Scientist: The target is a bacterial DUF3126 domain-containing protein: MNPYEIKKLNVYFKRMFGSGIDIKPRVNQTDSVEVFINSEFIGLIYKDDEDGEISYNFSMSILNDDL

The starting minibinder is: GKYYYDAIVRIRYEDGSRDYAIYAVNTDLSLEEIKEELKKLAKEVKEMLSKMGIKVKSVHITAVPRPSNPGPFLSLEEMKQALKERLEKLQ

Structure prediction before any mutation:
């Protein structure tokens, strides 16, 4: 994912979830980015390219210990 | 290996602090098989931290199948070693 895609995802997620969202690139993985809310890691966004049809999948695992 | 995952480590300390790490793993283990191995690893990590005198509320390691595989990847054994080395630095 390039910096422009990350910027657009940041704008979208802040619009949907609020200003506490931050989306950061991974050090060694180009297909995904890390999602934070108020500096807490909450999940990953993966880029899905299906024959030029681009979408993004947000994966958040919710631990029972956090409920 | 046949399969590619992100292994997400989450540690909750009794003082309320939190830690995480993410490892890209390539292995022959299916999703159900790697989940079992990661459960074992989480117990080992909790025991290791306890022996170091670190009070841990919980350790969880989840596996997420990857839709694409640009690399680089660790084997599961390389991941186990990397995680243990990272945590040994907490002393």
């Amino acid at each position: 994912m390039n910096p422009y895609e990350i910027k657009k995802l940041n704008v979208y997620f802040k619009r949907m979830f609020g200003s506490g969202i931050d989306i950061k690139p991974r050090v060694n993985q180009t297909d995904s980015v890390e999602v934070f809310i108020n500096s807490e890691f909450i999940g990953l966004i993966y880029k899905d390219d299906e024959d030029g049809e681009i979408s993004y999948n947000f994966s958040m695992s919710i631990l029972n210990d956090d409920l | 290996g046949k399969y590619y995952y992100d292994a997400i480590v989450r540690i909750r300390y009794e003082d309320g602090s939190r830690d995480y790490a993410i490892y890209a793993v390539n292995t022959d283990l299916s999703l159900e098989e790697i989940k079992e191995e990661l459960k074992k690893l989480a117990k080992e990590v909790k025991e290791m931290l306890s022996k170091m005198g670190i009070k841990v509320k919980s350790v969880h390691i989840t596996a997420v199948p990857r839709p694409s595989n640009p690399g680089p990847f660790l084997s599961l054994e390389e991941m186990k070693q990397a995680l243990k080395e990272r945590l040994e630095k907490l002393q």

Colleague: Every structure and binding effect we discuss is computed, not measured.

Scientist: The first trial is p.Asp6Glu/p.Tyr20Trp/p.His60Tyr, on the binder's strands. Asp6 salt-bridges target Arg26, while Tyr20 and His60 hydrogen-bond to target Glu34 and Asp65. What happens?

Colleague: Predicted binding is much weaker. The binder cannot be placed reliably, so contacts cannot identify the culprit. The start remains the working design.

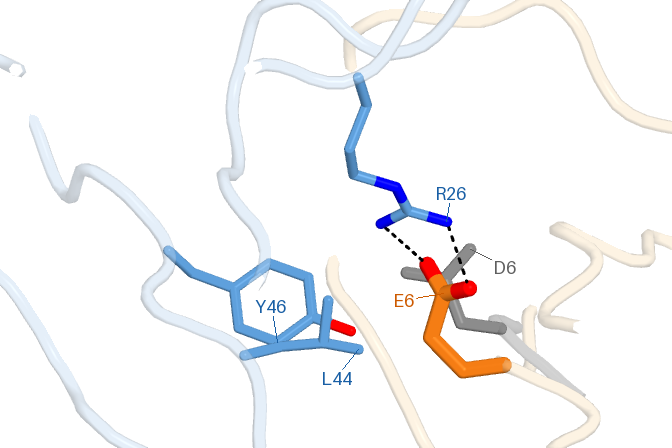
Binder p.Asp6Glu (old side chain gray, new orange) with target Arg26, Leu44 and Tyr46 (blue). Throughout, dashed lines are the polar contacts of just the one model drawn; the text counts only contacts that most of the models share.

Scientist: And p.Ile8Leu/p.Pro70Gln/p.Gly71Lys? Strand residue Ile8 rests on target Phe41 and Leu44. In the binder's loop, Pro70 meets target Asp31, and Gly71 grazes target Asn28 and Gln29.

Colleague: Predicted affinity is essentially unchanged, and nothing is kept. Leu8 loses target Leu44, while Gln70 hydrogen-bonds to the target backbone at Asn28 and Thr30, perhaps compensating.

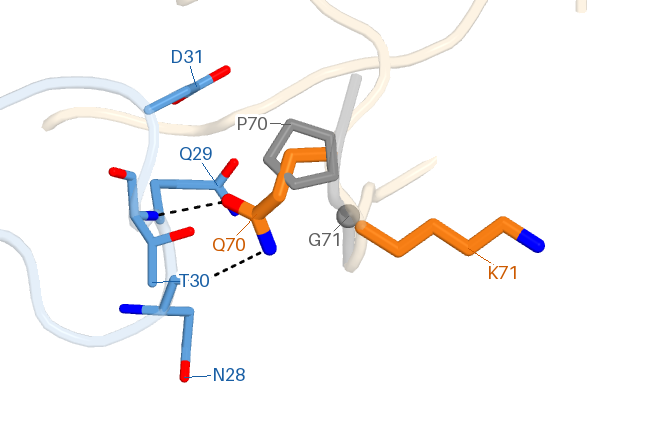
Binder p.Pro70Gln/p.Gly71Lys with target Asn28, Gln29, Thr30 and Asp31.

Scientist: What about p.Arg10Trp/p.Arg18His/p.Phe73His? Arg10 contacts target Ser61 and Leu63, Arg18 salt-bridges target Glu40 and Asp66, and Phe73 has no stable target contact.

Colleague: It ranks about the same and is set aside. His18 loses both salt bridges, but Trp10 adds packing against target Phe41, which may offset that.

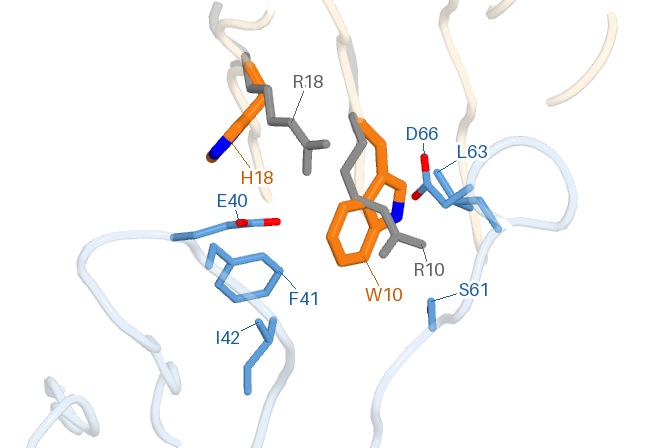
Binder p.Arg10Trp/p.Arg18His with target Glu40, Phe41, Ser61, Leu63 and Asp66.

Scientist: Next is p.Tyr20Arg/p.Ser68Leu. Besides bonding to target Glu34, Tyr20 lies against target Phe36 and Phe41. Ser68 hydrogen-bonds to target Asp31.

Colleague: Predicted affinity decreases sharply, although Arg20 salt-bridges target Glu34. Arginine may suit the aromatic patch poorly, and Leu68 puts a nonpolar side chain against target Asp31.

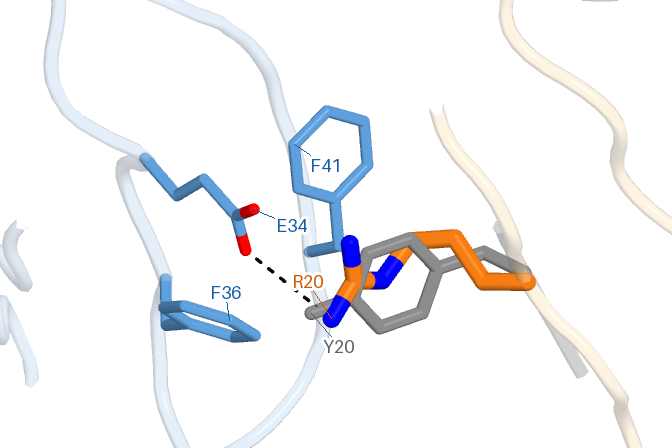
Binder p.Tyr20Arg with target Glu34, Phe36 and Phe41.

Scientist: How does p.Tyr20Phe/p.Ala24Ser fare? It changes that same tyrosine and an alanine touching target Gln29.

Colleague: It ranks worse. Phe20 keeps the aromatic contacts but loses target Glu34, while Ser24 gains hydrogen bonds to target Arg26 and Gln29. The tyrosine hydroxyl probably matters, though it is not isolated here.

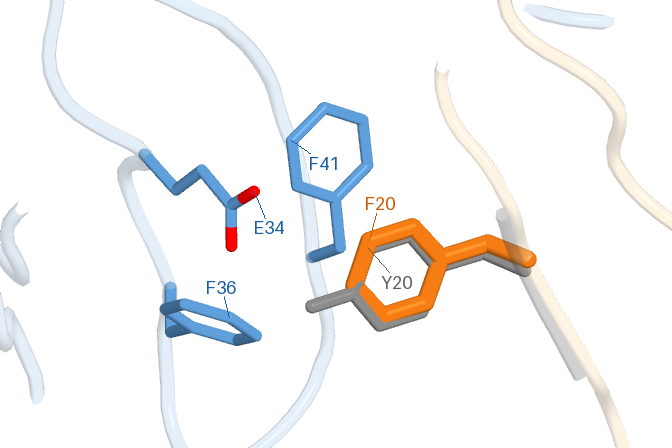
Binder p.Tyr20Phe with target Glu34, Phe36 and Phe41.

Scientist: And p.Tyr20Ile/p.Arg66His? Tyr20 covers the aromatic patch, while loop residue Arg66 bonds to target Gln29 and Asp31 but sits near the target's positive Arg26.

Colleague: This is predicted to bind more weakly. Ile20 retains only target Phe41, and His66 trades the polar contacts for packing against target Tyr46. Those losses apparently outweigh any relief of repulsion.

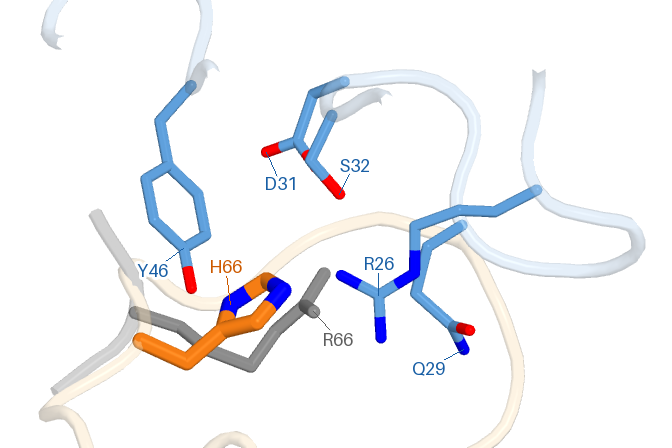
Binder p.Arg66His with target Arg26, Gln29, Asp31 and Tyr46.

Scientist: Then p.Tyr20Gly/p.Arg66Leu/p.Ser68Asp, replacing the tyrosine on the aromatic patch and two partners of target Asp31?

Colleague: It is computed to be strongly unfavorable, with no dependable arrangement of the complex. Removing the ring and placing an acid near target Asp31 are plausible causes, but speculative.

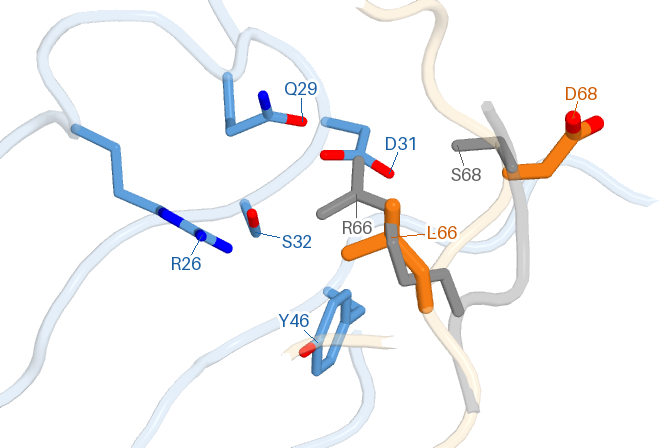
Binder p.Arg66Leu/p.Ser68Asp, overlaid on the working design's pose, with target Arg26, Gln29 and Asp31.

Scientist: What of p.Tyr20Gln/p.Ser58Gly/p.Pro70Ile? Tyr20 bonds to target Glu34, Ser58 brushes target Asp65, and Pro70 touches target Asp31.

Colleague: Predicted binding is weaker. Ile70 preserves its contact and Gly58 has none, while Gln20 reaches only target Phe41. Polarity alone seems not to replace tyrosine.

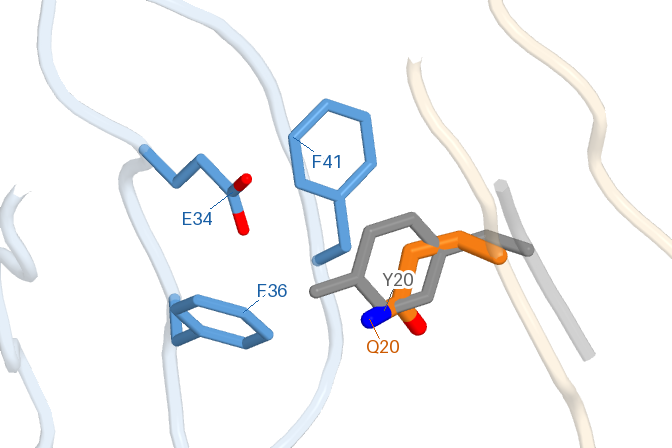
Binder p.Tyr20Gln with target Glu34, Phe36 and Phe41.

Scientist: Consider p.Ile8Tyr/p.Gly71Asn. Ile8 sits against target Phe41 and Leu44, and Gly71 skims the target's Asn28 loop.

Colleague: Predicted affinity decreases. Tyr8 adds target Ser61 and Asn71 bonds to target Thr30, but binder Pro67, Ser68 and Pro70 lose contacts. The loop's rearranged interactions may cost more than they gain.

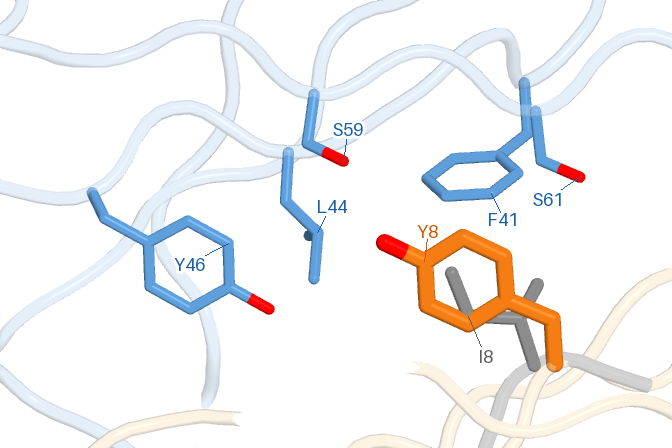
Binder p.Ile8Tyr with target Phe41, Leu44 and Ser61.

Scientist: And p.Ile8Tyr/p.Ser58Lys, changing that hydrophobic contact and the serine beside target Asp65?

Colleague: It ranks far worse. Tyr8 keeps isoleucine's partners, and Lys58 salt-bridges target Asp65, but binder His60 loses its hydrogen bond there. Lysine may compete with histidine, and tyrosine may be too bulky.

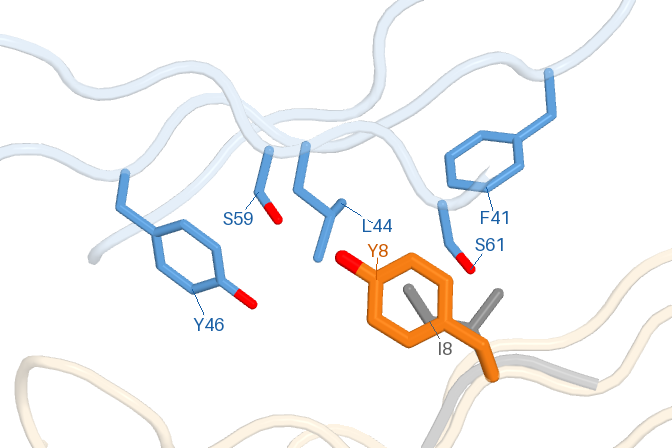
Binder p.Ile8Tyr with target Phe41, Leu44 and Tyr46.

Scientist: How about p.Asp6Glu/p.Tyr20Phe? Asp6 engages target Arg26, Leu44 and Tyr46, and Tyr20 bonds to target Glu34.

Colleague: Predicted binding is much weaker. Glu6 keeps its partners, Phe20 loses target Glu34, and binder Arg18 and Ser68 lose bonds to target Asp66 and Asp31. The drop exceeds the earlier Phe20 trial's, hinting that the longer acid fits poorly.

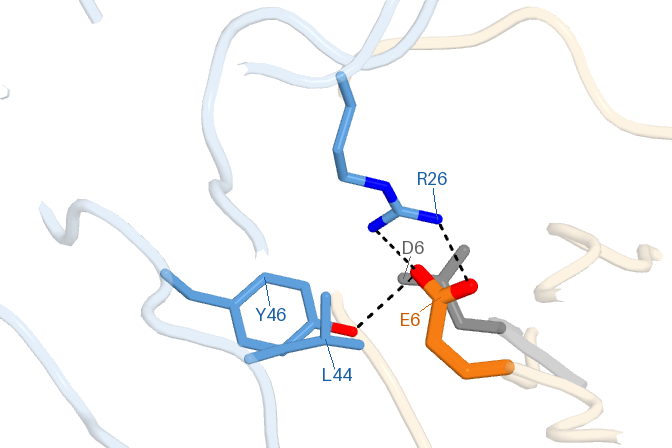
Binder p.Asp6Glu with target Arg26, Leu44 and Tyr46.

Scientist: Next comes p.Arg10Val/p.Arg18His/p.Ser58Lys. The arginines contact target Ser61, Leu63, Glu40 and Asp66, and the serine borders target Asp65.

Colleague: Predicted affinity decreases greatly. Val10 loses contact, His18 forms no salt bridge, and Lys58 again pairs with target Asp65 as binder His60's bond disappears. His18 is tolerated alongside Trp10, so Val10 or Lys58 seems more suspect.

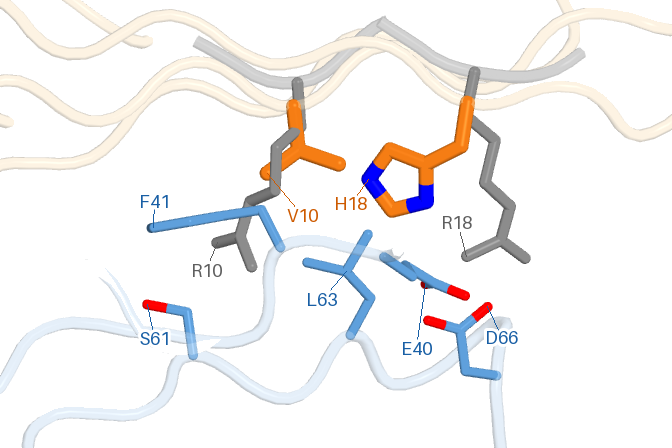
Binder p.Arg10Val/p.Arg18His with target Glu40, Ser61, Leu63 and Asp66.

Scientist: And p.Val64Glu/p.Arg66Tyr? Val64 touches target Tyr46, and Arg66 bonds to target Gln29 and Asp31 near target Arg26.

Colleague: Predicted binding is stronger, making this the working design. Glu64 keeps target Tyr46 and hydrogen-bonds to target Ser59. Tyr66 lies against target Gln29 and Tyr46 and bonds to target Asp31 and Ser32. A neutral, polar ring plausibly removes repulsion while retaining hydrogen bonds, though either substitution could be responsible.

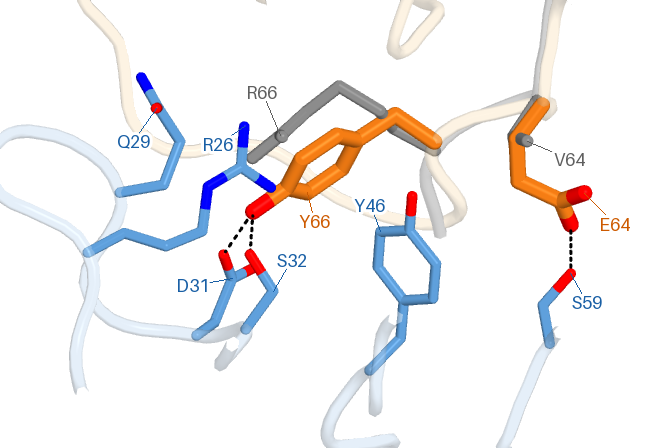
Binder p.Val64Glu/p.Arg66Tyr with target Arg26, Asp31, Ser32, Tyr46 and Ser59.

Scientist: What does p.Arg10Lys/p.Ala24Gly do? Arg10 bonds to target Ser61 and touches target Leu63, while Ala24 meets target Gln29.

Colleague: It is computed to be unfavorable. Lys10 retains those partners, but Gly24 scarcely reaches its own, and binder Tyr66 loses its bond to target Asp31. Glycine may loosen the strand.

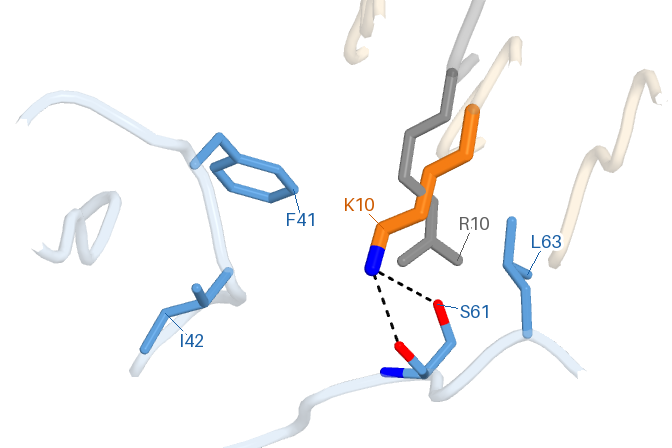
Binder p.Arg10Lys with target Phe41, Ser61 and Leu63.

Scientist: Then p.Val45Ile/p.Lys46Tyr/p.Pro70Ala? The first two sit in a binder helix without lasting target contacts, and Pro70 touches target Asp31.

Colleague: Predicted affinity increases, and all three are kept. The helix positions stay out of contact, Ala70 only grazes the target, and binder Tyr66 gains packing against target Ser32 while other packing is lost. The contacts offer no clear explanation.

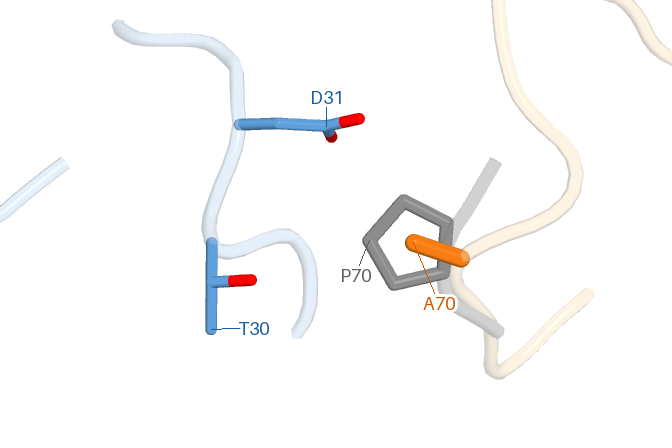
Binder p.Pro70Ala with target Thr30 and Asp31.

Scientist: What about p.Tyr4Arg/p.Met52Lys/p.Ala63Pro? Met52 is helical, the others lie in strands, and none consistently touches the target.

Colleague: It is predicted to bind more tightly and becomes the working design. The new residues make no stable target contacts either. Binder Asp6 regains packing against target Leu44, but the cause of the gain is unclear.

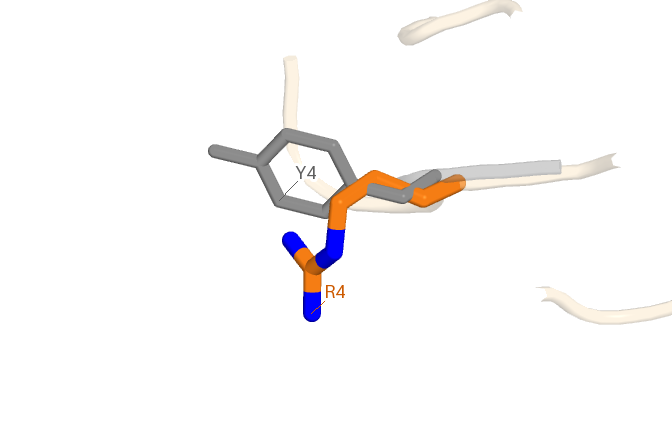
Binder p.Tyr4Arg, with no target residue near enough to draw.

Scientist: And p.Ile8Met/p.Glu64Asp/p.Ser68Thr? Ile8 contacts target Phe41 and Leu44, Glu64 target Tyr46 and Ser59, and Ser68 target Asp31.

Colleague: That ranks far worse. The hydrogen bonds survive, but Met8 loses target Leu44 and the shorter Asp64 loses target Tyr46, suggesting that packing along this target strand matters.

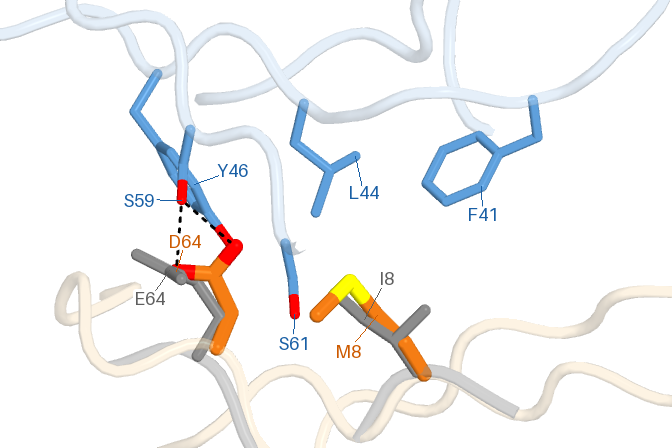
Binder p.Ile8Met/p.Glu64Asp with target Phe41, Leu44, Tyr46 and Ser59.

Scientist: How does p.Arg10Leu/p.Tyr20Asn fare? The old residues hydrogen-bond to target Ser61 and Glu34, respectively.

Colleague: It is predicted to bind much more weakly. Leu10 touches target Phe41 and Leu63, but both positions lose their hydrogen bonds, and Asn20 keeps only target Phe41. Asparagine is probably too small to span the patch.

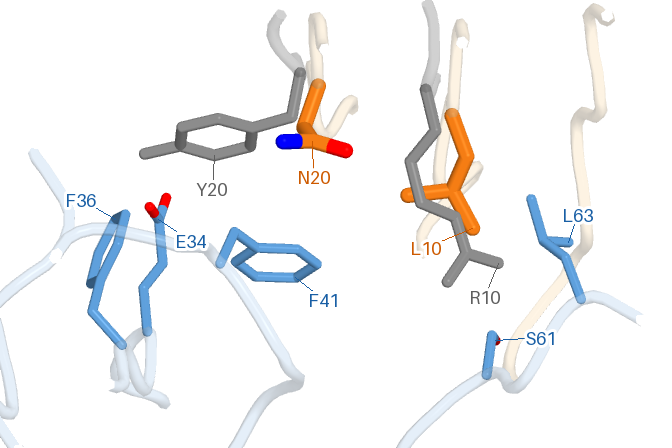
Binder p.Arg10Leu/p.Tyr20Asn with target Glu34, Phe36, Phe41, Ser61 and Leu63.

Scientist: Which design is best overall?

Colleague: The one carrying p.Tyr4Arg/p.Val45Ile/p.Lys46Tyr/p.Met52Lys/p.Ala63Pro/p.Val64Glu/p.Arg66Tyr/p.Pro70Ala. It ranks far better than the start, with a confidently predicted interface: GKYRYDAIVRIRYEDGSRDYAIYAVNTDLSLEEIKEELKKLAKEIYEMLSKKGIKVKSVHITPEPYPSNAGPFLSLEEMKQALKERLEKLQ

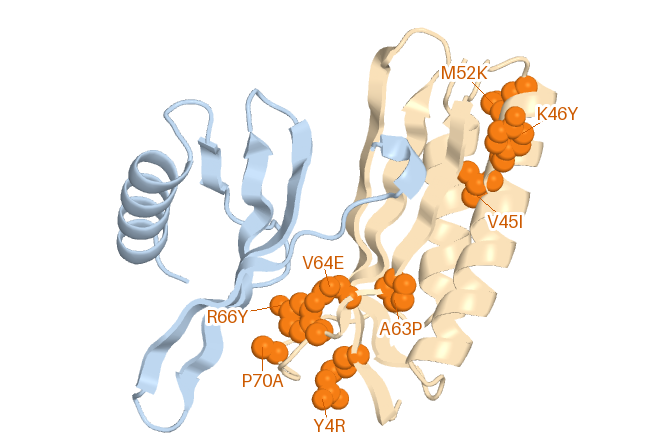
The final complex, with the target pale blue, the binder pale orange and side chains differing from the start as orange spheres.

Scientist: So what does this target want from a binder?

Colleague: The predictions favor a hydrophobic center with polar edges. Binder Ile8 and Ile22 cover target Phe41 and Leu44, while Tyr20 offers a ring to target Phe36 and Phe41 and a hydroxyl to target Glu34. Around them, the short acid Asp6 pairs with target Arg26, the long Arg10 reaches target Ser61 and Leu63, Arg12 and Arg18 meet target Asp66, and His60 bonds to target Asp65. Binder Glu64 and Tyr66 combine hydrogen bonds with packing against target Tyr46.

They disfavor replacing binder Tyr20, lengthening Asp6, shortening Glu64, or placing tyrosine at position 8 or lysine at 58. Substitutions outside the interface can also help. Since every trial combines substitutions, each single-position preference remains an inference.